Editing a minibinder against a bacterial DUF5615 domain-containing protein

The target was a bacterial DUF5615 domain-containing protein.

Target sequence: MELKFIADVHISPLTVEGLKKSGYNIIRVTDKLSAASSDNEIIQLAYQEQAVIITQDLDFSAIIAQSGLNGPSVVSLRVAHAKPDMITRLLTTVLPLVEVELTEGAIVSIDETEYRIRKLPVKEKSKGIL

Starting binder: NNDDDEYYSVRSIFILIAIADEYIARRNDEEWLRREVRRYFRRFDSSRLRREFHRRLRRVYRRGRDPDLRRFYRRFIEIFREELEEDERRRQ

Co-folded model of the target and the binder:
């Protein structure tokens, strides 16, 4: 598949399996790293694998946004009380909609009302940092 | 300032999912789908948003592996395009 995904430990194994059945190239963090791995270790793995991180944690997005880097891309889920199969259906619909942006470098945030695409690198407004 | 943040409705995604499920359950009822696509079309506030959504929806179709969902997206996209063309004629 064109994009590769790494799901953090909080993403349901059922969601990961649903995405695999839908044809996505996805692994869980624990396939490669200890469950106790830090956010920075997971980001480093995603960098090395050229993979998009799927997570329920805002910390990945914050670290990457502050870094000024073009990646790794992140899909951040804040959809409360959704069952794993509904999350799978949501992702199998949304991921193609944002595929170009994820390939080029983006943070995609999804909550119950909206999803937002934020292109990387995150730019400082008007003043530039050297 | 150029703000790269773009916002899209998750509720519209859940509606799209529900339409797909019902179309399949109705054994690809084309008349029903046309009415639902027209209703969905009116959810957008502007022609720009409609054209952008239509363009992005083609990626959903290309990515699809389920034959029933591929058929749904193909038909949805075609009907939505017809609505775009009709809307353009009315504005002229």
């Amino acid at each position: 598949m064109e994009l590769k995904f790494i799901a953090d430990v909080h993403i349901s194994p059922l969601t990961v399996e649903g995405l695999k059945k839908s044809g996505y190239n996805i692994i869980r963090v624990t396939d490669k790293l200890s469950a106790a791995s830090s956010d920075n270790e997971i980001i480093q793995l995603a960098y090395q694998e050229q993979a998009v991180i799927i997570t329920q944690d805002l910390d990945f997005s914050a670290i990457i946004a502050q870094s000024g880097l073009n990646g790794p891309s992140v899909v951040s889920l804040r959809v409360a009380h959704a069952k794993p199969d509904m999350i799978t259906r949501l992702l199998t619909t949304v991921l193609p909609l944002v595929e170009v942006e994820l390939t080029e470098g983006a943070i995609v945030s999804i909550d119950e009302t909206e999803y937002r695409i934020r292109k990387l690198p995150v730019k400082e407004k008007s003043k530039g940092i050297l | 300032n150029n703000d790269d943040d773009e916002y899209y409705s998750v509720r519209s995604i859940f509606i799209l999912i529900a339409i797909a499920d019902e179309y399949i359950a109705r054994r690809n009822d084309e008349e029903w789908l046309r009415r639902e696509v027209r209703r969905y079309f009116r959810r957008f506030d502007s022609s720009r948003l409609r054209r952008e959504f239509h363009r992005r929806l083609r990626r959903v179709y290309r990515r699809g592996r389920d034959p029933d969902l591929r058929r749904f997206y193909r038909r949805f996209i075609e009907i939505f395009r017809e609505e775009l063309e009709e809307d353009e004629r009315r504005r002229q």

All structures and binding outcomes here came from prediction, and none was measured.

The first mutant was Y7W+L16H+R56D. In the starting binder, the initial template, Tyr7 lay against target Glu114 and Arg116, and Leu16 grazed Thr93. Arg56 touched target Leu97, hydrogen-bonded to its backbone and formed a salt bridge with Glu101. According to the structural model, these edits greatly decreased binding. No reliable complex emerged. Putting an acid near target Glu101 was a plausible cause, though the three edits could not be separated.

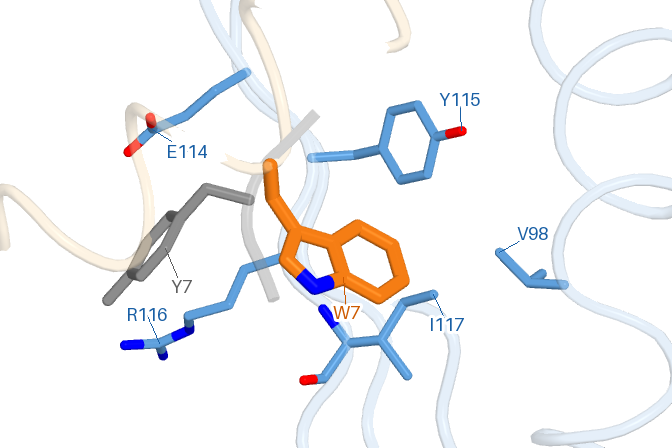
Y7W near target Glu114, Tyr115 and Arg116, with the old side chain gray, the new one orange and target residues blue. These views use one predicted model apiece and draw its polar contacts as dashes; the text follows the consensus of the predictions, so the two can differ.

In D5E+V10L+F14L, the original Asp5 touched target Arg118, and Phe14 touched Met86 and Leu90. Val10 sat against target residues Glu112 to Tyr115, with a backbone hydrogen bond to Thr113. With these edits, the binder likely ranked above the template, and it became the new one. Glu5 formed a salt bridge with target Arg118. Leu10 kept the backbone bond and traded Tyr115 for Leu90 and Ile110, while Leu14 retained only Leu90. The extra reach at positions 5 and 10 may have helped.

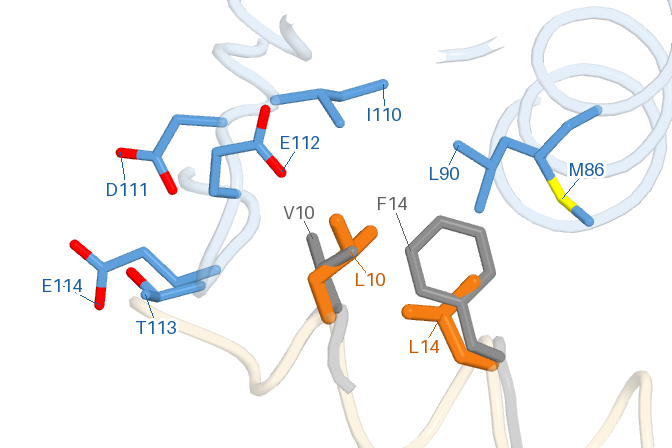
V10L and F14L beside target Met86, Leu90, Ile110 and Thr113.

N2H+D4E+L10I changed Asn2 and Asp4, loop residues that brushed target Ser126 and Arg118 respectively, and Leu10, which reached Leu90 and Ile110. The predicted verdict for binding was impairment, so the template stayed. His2 made no lasting contact, and Glu4 gained a backbone bond to target Lys119. Ile10 regained Tyr115 but lost Leu90, much like the earlier valine. Branching close to the backbone may suit this spot less well.

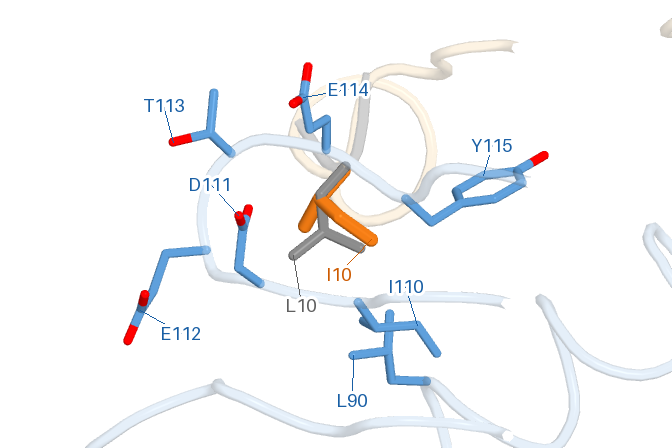
L10I among target Leu90, Ile110, Thr113 and Tyr115.

E5R+D21G+R59H replaced Glu5 and Asp21, which formed salt bridges with target Arg118 and Arg89. It also replaced Arg59, which hydrogen-bonded to the backbone of target Pro96 and Leu97 and touched Glu99 and Val100. These edits presumably made the binder far inferior to the template. The model could not place it with confidence. Both bridging acids were gone, and histidine was probably too short to stand in for arginine.

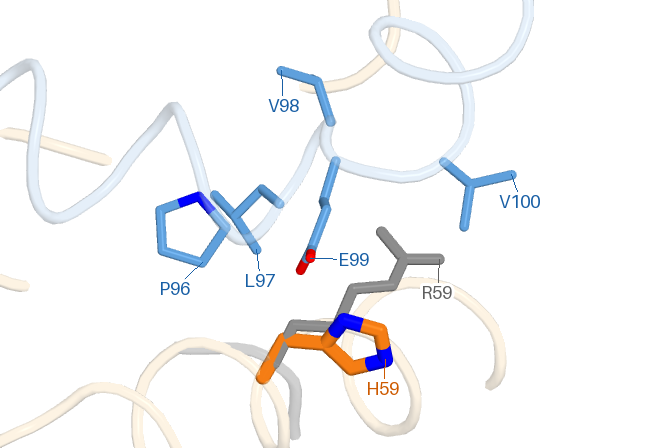
R59H beside target Pro96, Leu97, Glu99 and Val100.

E5D+E6P+L16I altered Glu5, the partner of target Arg118, along with Glu6, whose backbone bonded to Ile117, and Leu16, at the edge of Thr93. The structural model indicated a large decrease in binding and gave no dependable arrangement. Proline lacks a backbone NH and fits poorly in paired strands, so it was the chief suspect. Aspartate at position 5 had already been tolerated in the starting binder.

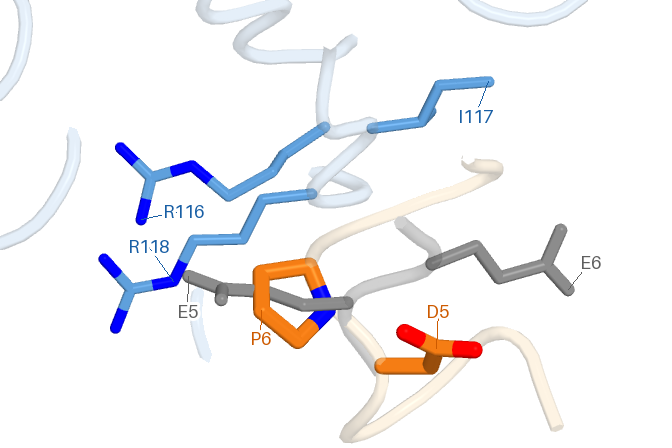
E6P and E5D opposite target Arg116, Ile117 and Arg118.

N2F+D3P+L57E involved residues with little direct contact: Asn2 skimmed target Ser126, Asp3 had no regular partner, and Leu57 grazed Leu97. This mutant likely ranked far below the template as a binder. Its placement was uncertain, and the old contacts did not explain why. A charge at position 57 might have disturbed the binder's own helix packing.

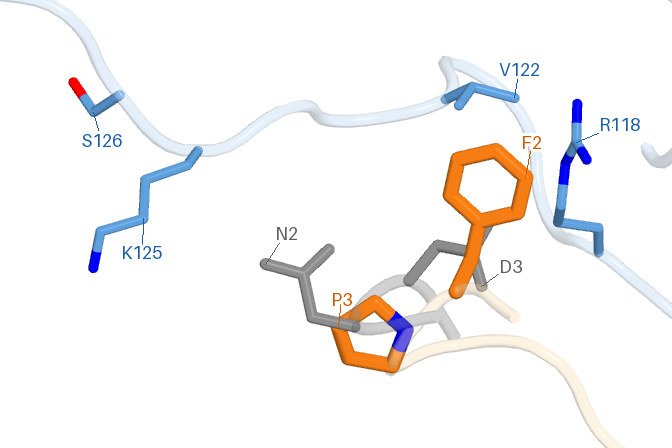
N2F and D3P near target Arg118, Val122, Lys125 and Ser126.

E6M+I13L+R59L changed Glu6, paired with target Ile117, and Arg59, bonded to the Pro96 and Leu97 backbone. The third site, Ile13, nestled among target Leu90, Thr93, Val94 and Tyr115. The computed verdict for binding was severe impairment. No trustworthy complex was found. Leucine could not supply arginine's side-chain hydrogen bonds, and its shape may also have mattered in the close surroundings of position 13.

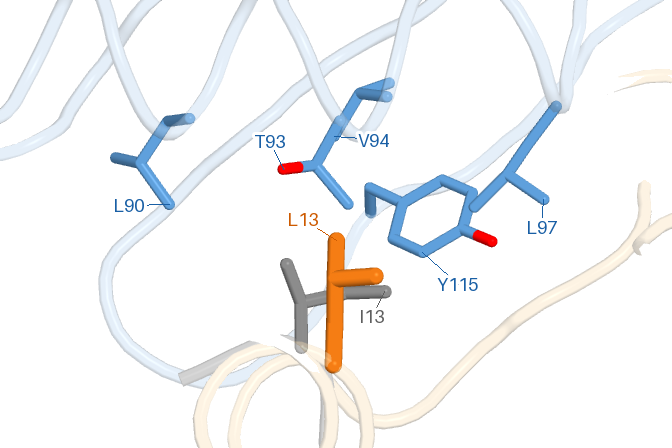
I13L among target Leu90, Thr93, Val94 and Tyr115.

In Y8F+I13Q+D21S, the old Tyr8 rested on target Tyr115 and Ile117, with a backbone bond to Tyr115. Ile13 covered target Leu90 and Val94, and Asp21 paired with Arg89. In terms of binding, the mutant was presumably much inferior to the template. It had no well-defined position on the target. A polar glutamine in a greasy patch and a missing salt bridge seemed likelier causes than the loss of tyrosine's hydroxyl.

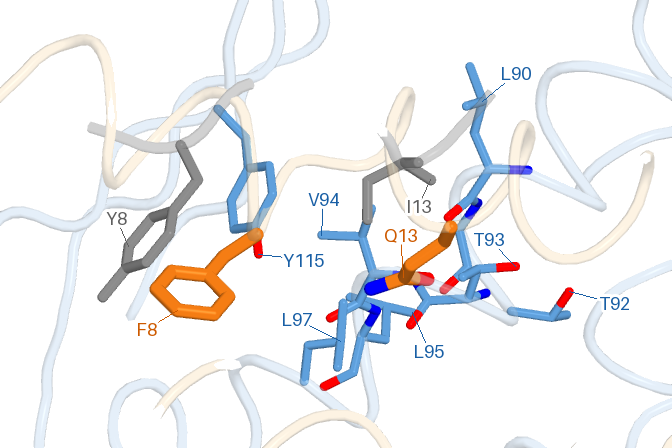
I13Q and Y8F near target Leu90, Thr93, Val94 and Tyr115.

L10R+L14K+I17F changed three residues of the binder's first helix that all touched target Leu90. Leu10 also reached Ile110, and Ile17 lay along Arg89. According to the model, binding decreased sharply. No convincing complex formed. Two positive charges and a bulky ring probably suited this nonpolar surface poorly, especially with target Arg89 nearby.

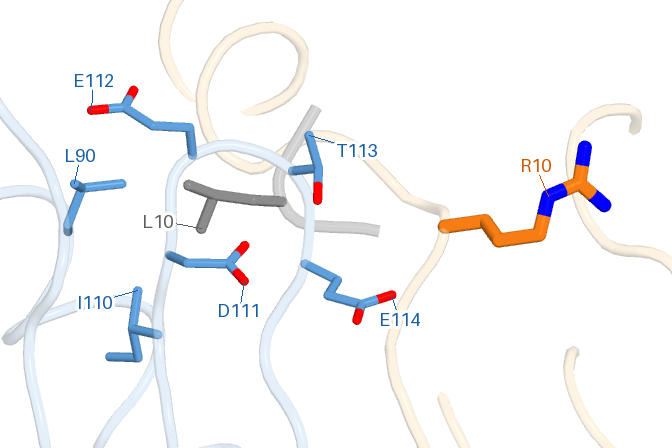
L10R beside target Leu90, Ile110, Glu112 and Thr113.

N2Q+Y8I+S9Y replaced Asn2, lightly touching target Ser126, and Tyr8, seated on Tyr115 and Ile117. Ser9 had only glancing contact with target Thr113 to Tyr115. With these edits, the binder likely ranked below the template. Ile8 kept Ile117 but lost both the packing and the backbone bond with Tyr115, while Gln2 and Tyr9 contributed little. Elsewhere, binder Glu6 gained a salt bridge to target Lys119 and Leu10 met Tyr115, apparently too little to offset the weakened strand pairing.

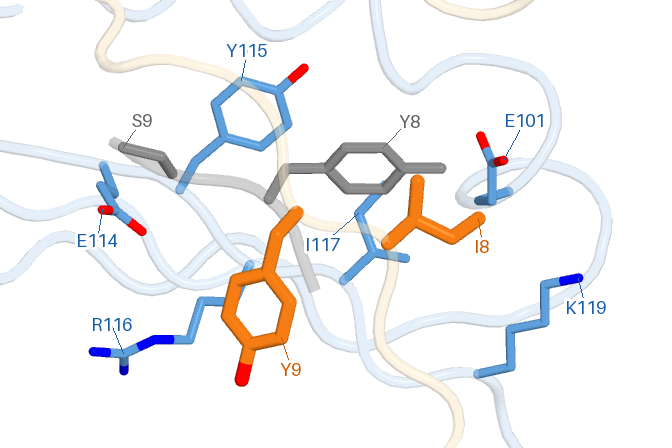
Y8I and S9Y opposite target Glu114, Tyr115 and Ile117.

In L16H+I17L+L57F, the original Leu16 and Leu57 just reached target Thr93 and Leu97, and Ile17 pressed against Arg89 and Leu90. The predicted verdict was heavy impairment of binding. The complex could not be modelled reliably, and the contacts offered no clear cause. Both leucines had now been changed only in poorly ranked mutants, so they might have supported the binder's fold.

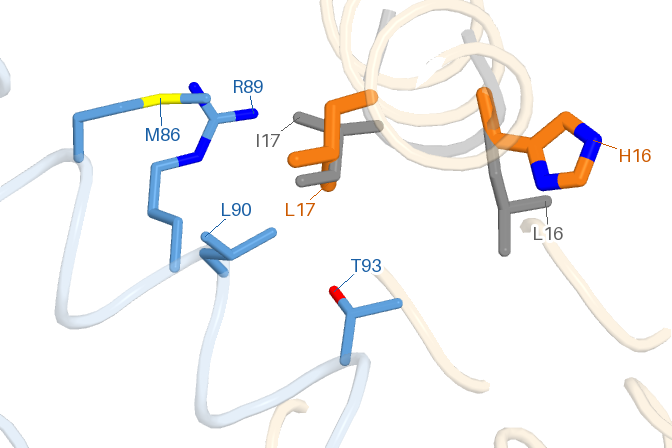
I17L and L16H near target Met86, Arg89, Leu90 and Thr93.

Y7K+R59V+V60Y removed Tyr7 from target Glu114 and Arg116, and changed Arg59 and Val60, which both sat against Pro96 and Leu97. These edits presumably left the binder far inferior to the template. Where it would sit was unclear. Valine could not make Arg59's side-chain hydrogen bonds, and tyrosine may have been too large for position 60.

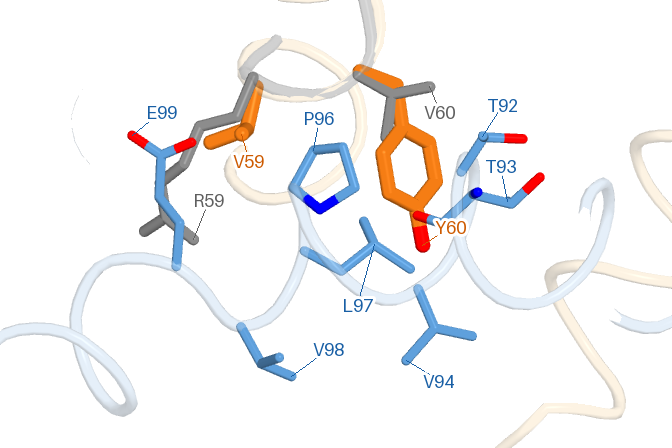
R59V and V60Y beside target Pro96, Leu97 and Glu99.

N2D+L10A+R59V altered Asn2, marginally touching target Ser126, along with Leu10, against Leu90 and Ile110, and Arg59, bonded to Pro96 and Leu97. The structural model pointed to greatly decreased binding, without a credible complex. Alanine probably left a gap at position 10. Every mutant lacking Arg59 had fared very poorly, although each carried other edits too.

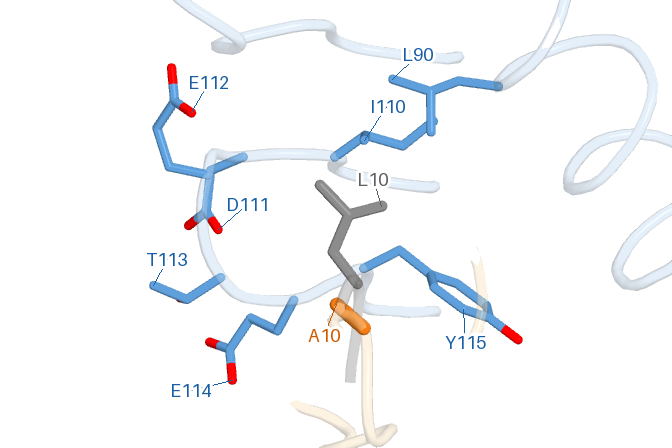
L10A among target Leu90, Ile110, Thr113 and Tyr115.

E6A+Y8D+D21I changed Glu6 and Tyr8, whose backbones paired with target Ile117 and Tyr115, and Asp21, the partner of Arg89. The mutant likely ranked far below the template as a binder. The model settled on no clear arrangement. Aspartate put a charge where a ring had covered nonpolar side chains, and isoleucine could not form a salt bridge, so either might have been responsible.

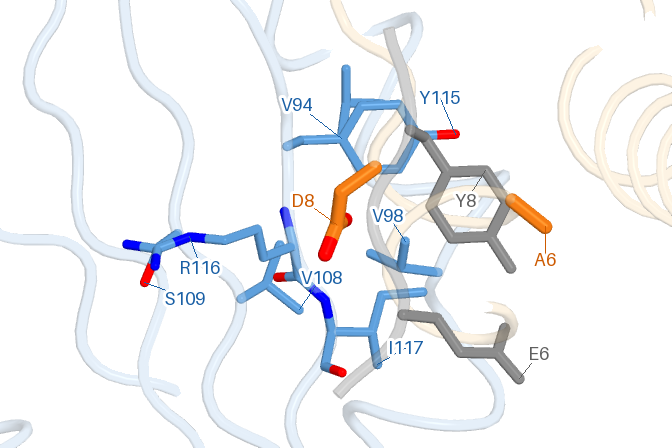
Y8D and E6A near target Tyr115, Arg116 and Ile117.

In E6Y+E36N+R62E, the old Glu6 had its backbone bond to target Ile117, while Glu36 and Arg62 had no persistent partners on the target. The computed verdict for binding was improvement, and this mutant became the template. Tyr6 kept the bond and laid its side chain against target Ile117 and Lys119. Binder Asp4 also met Lys119, and binder Glu52 no longer sat close to the like-charged target Glu101. Asn36 and Glu62 stayed clear of the target, making the ring the most direct explanation, though it was never tested alone.

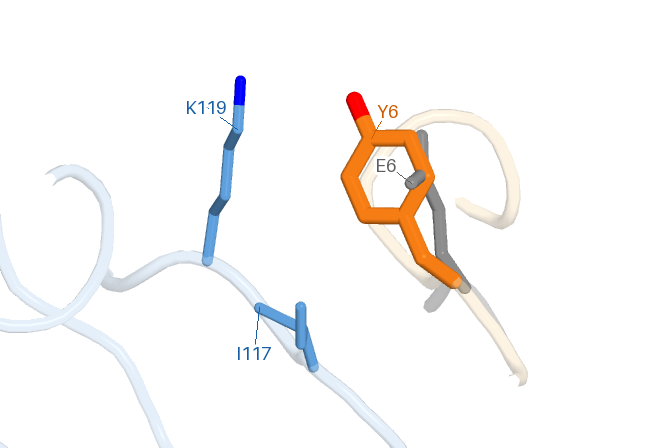
E6Y beside target Ile117 and Lys119.

E30D+D45E+R58Q changed Glu30 in the binder's second helix, Asp45 in a loop and Arg58 in the third helix, none of which regularly touched the target. These edits presumably made the binder superior to the template, and they were carried forward. The new residues made no lasting contacts either, but binder Arg63 left target Tyr24 and gained a salt bridge with Glu99. Any benefit was probably indirect.

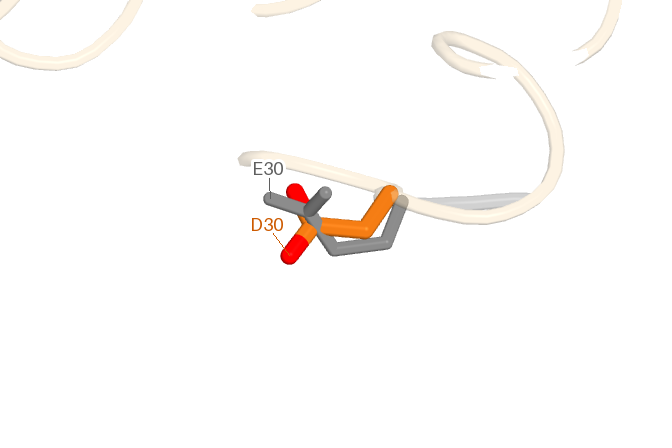
E30D, with no target residue close enough to be drawn.

V37T+G64S+I77L changed Val37 in the second helix, Gly64 in a loop and Ile77 in the fourth helix, all without stable target contacts. According to the structural model, they decreased binding, so the template was kept. The replacements also stayed off the target, leaving the result unexplained by contacts. Subtle changes to the binder's fold were one possibility.

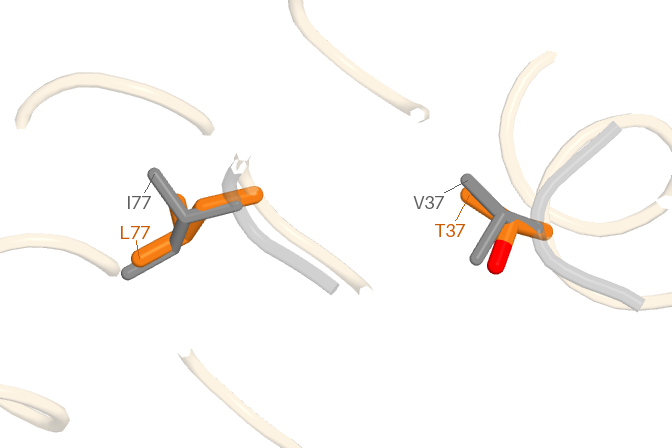
V37T and I77L, with no target residue close enough to be drawn.

The best design overall therefore carried D5E+E6Y+V10L+F14L+E30D+E36N+D45E+R58Q+R62E. It was predicted to bind far better than the starting binder, with a confidently modelled interface.

Final binder: NNDDEYYYSLRSILILIAIADEYIARRNDDEWLRRNVRRYFRRFESSRLRREFHRRLQRVYERGRDPDLRRFYRRFIEIFREELEEDERRRQ

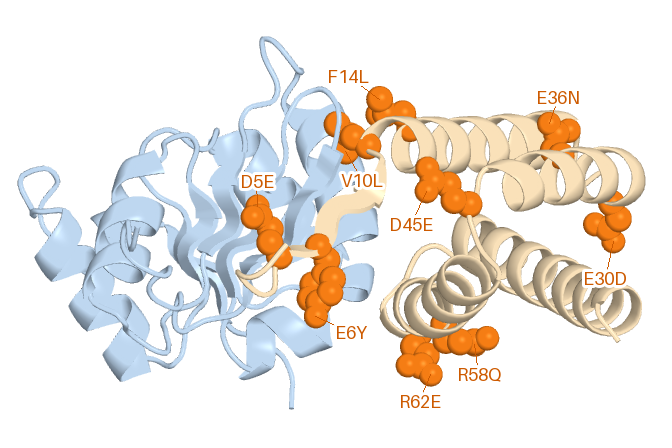
The final complex, with the target pale blue, the binder pale orange and side chains that differ from the start as orange spheres.

The predictions favored a binder that engaged three neighboring surfaces, although grouped edits left each residue's share uncertain. First, a binder strand paired with the target's, making backbone bonds from Asp4, Tyr6 and Tyr8 to target Lys119, Ile117 and Tyr115. Tyrosines at positions 6 to 8 covered this strand. Glutamate suited position 5, where in the final model it touched target Arg118 and formed its salt bridge with Arg116.

Second, the binder's first helix brought aliphatic side chains to a largely nonpolar patch. Leu10 met target Ile110 and bonded to the Thr113 backbone, Ile13 met Val94 and Tyr115, and Ile17 met Leu90. An acid at position 21 paired with target Arg89 at the rim.

Third, the binder's third helix placed the small Val60 against target Pro96 and Leu97. Around it, Arg56 and Arg59 hydrogen-bonded to the target backbone, and Arg56 and Arg63 formed salt bridges with target Glu101 and Glu99.

The predictions disfavored mutants with proline in the pairing strand, charged or polar residues on the nonpolar patch, or loss of Tyr8, Asp21, Arg56 or Arg59. They also argued for leaving the binder's hydrophobic Leu16 and Leu57 in place, even though these made little contact with the target.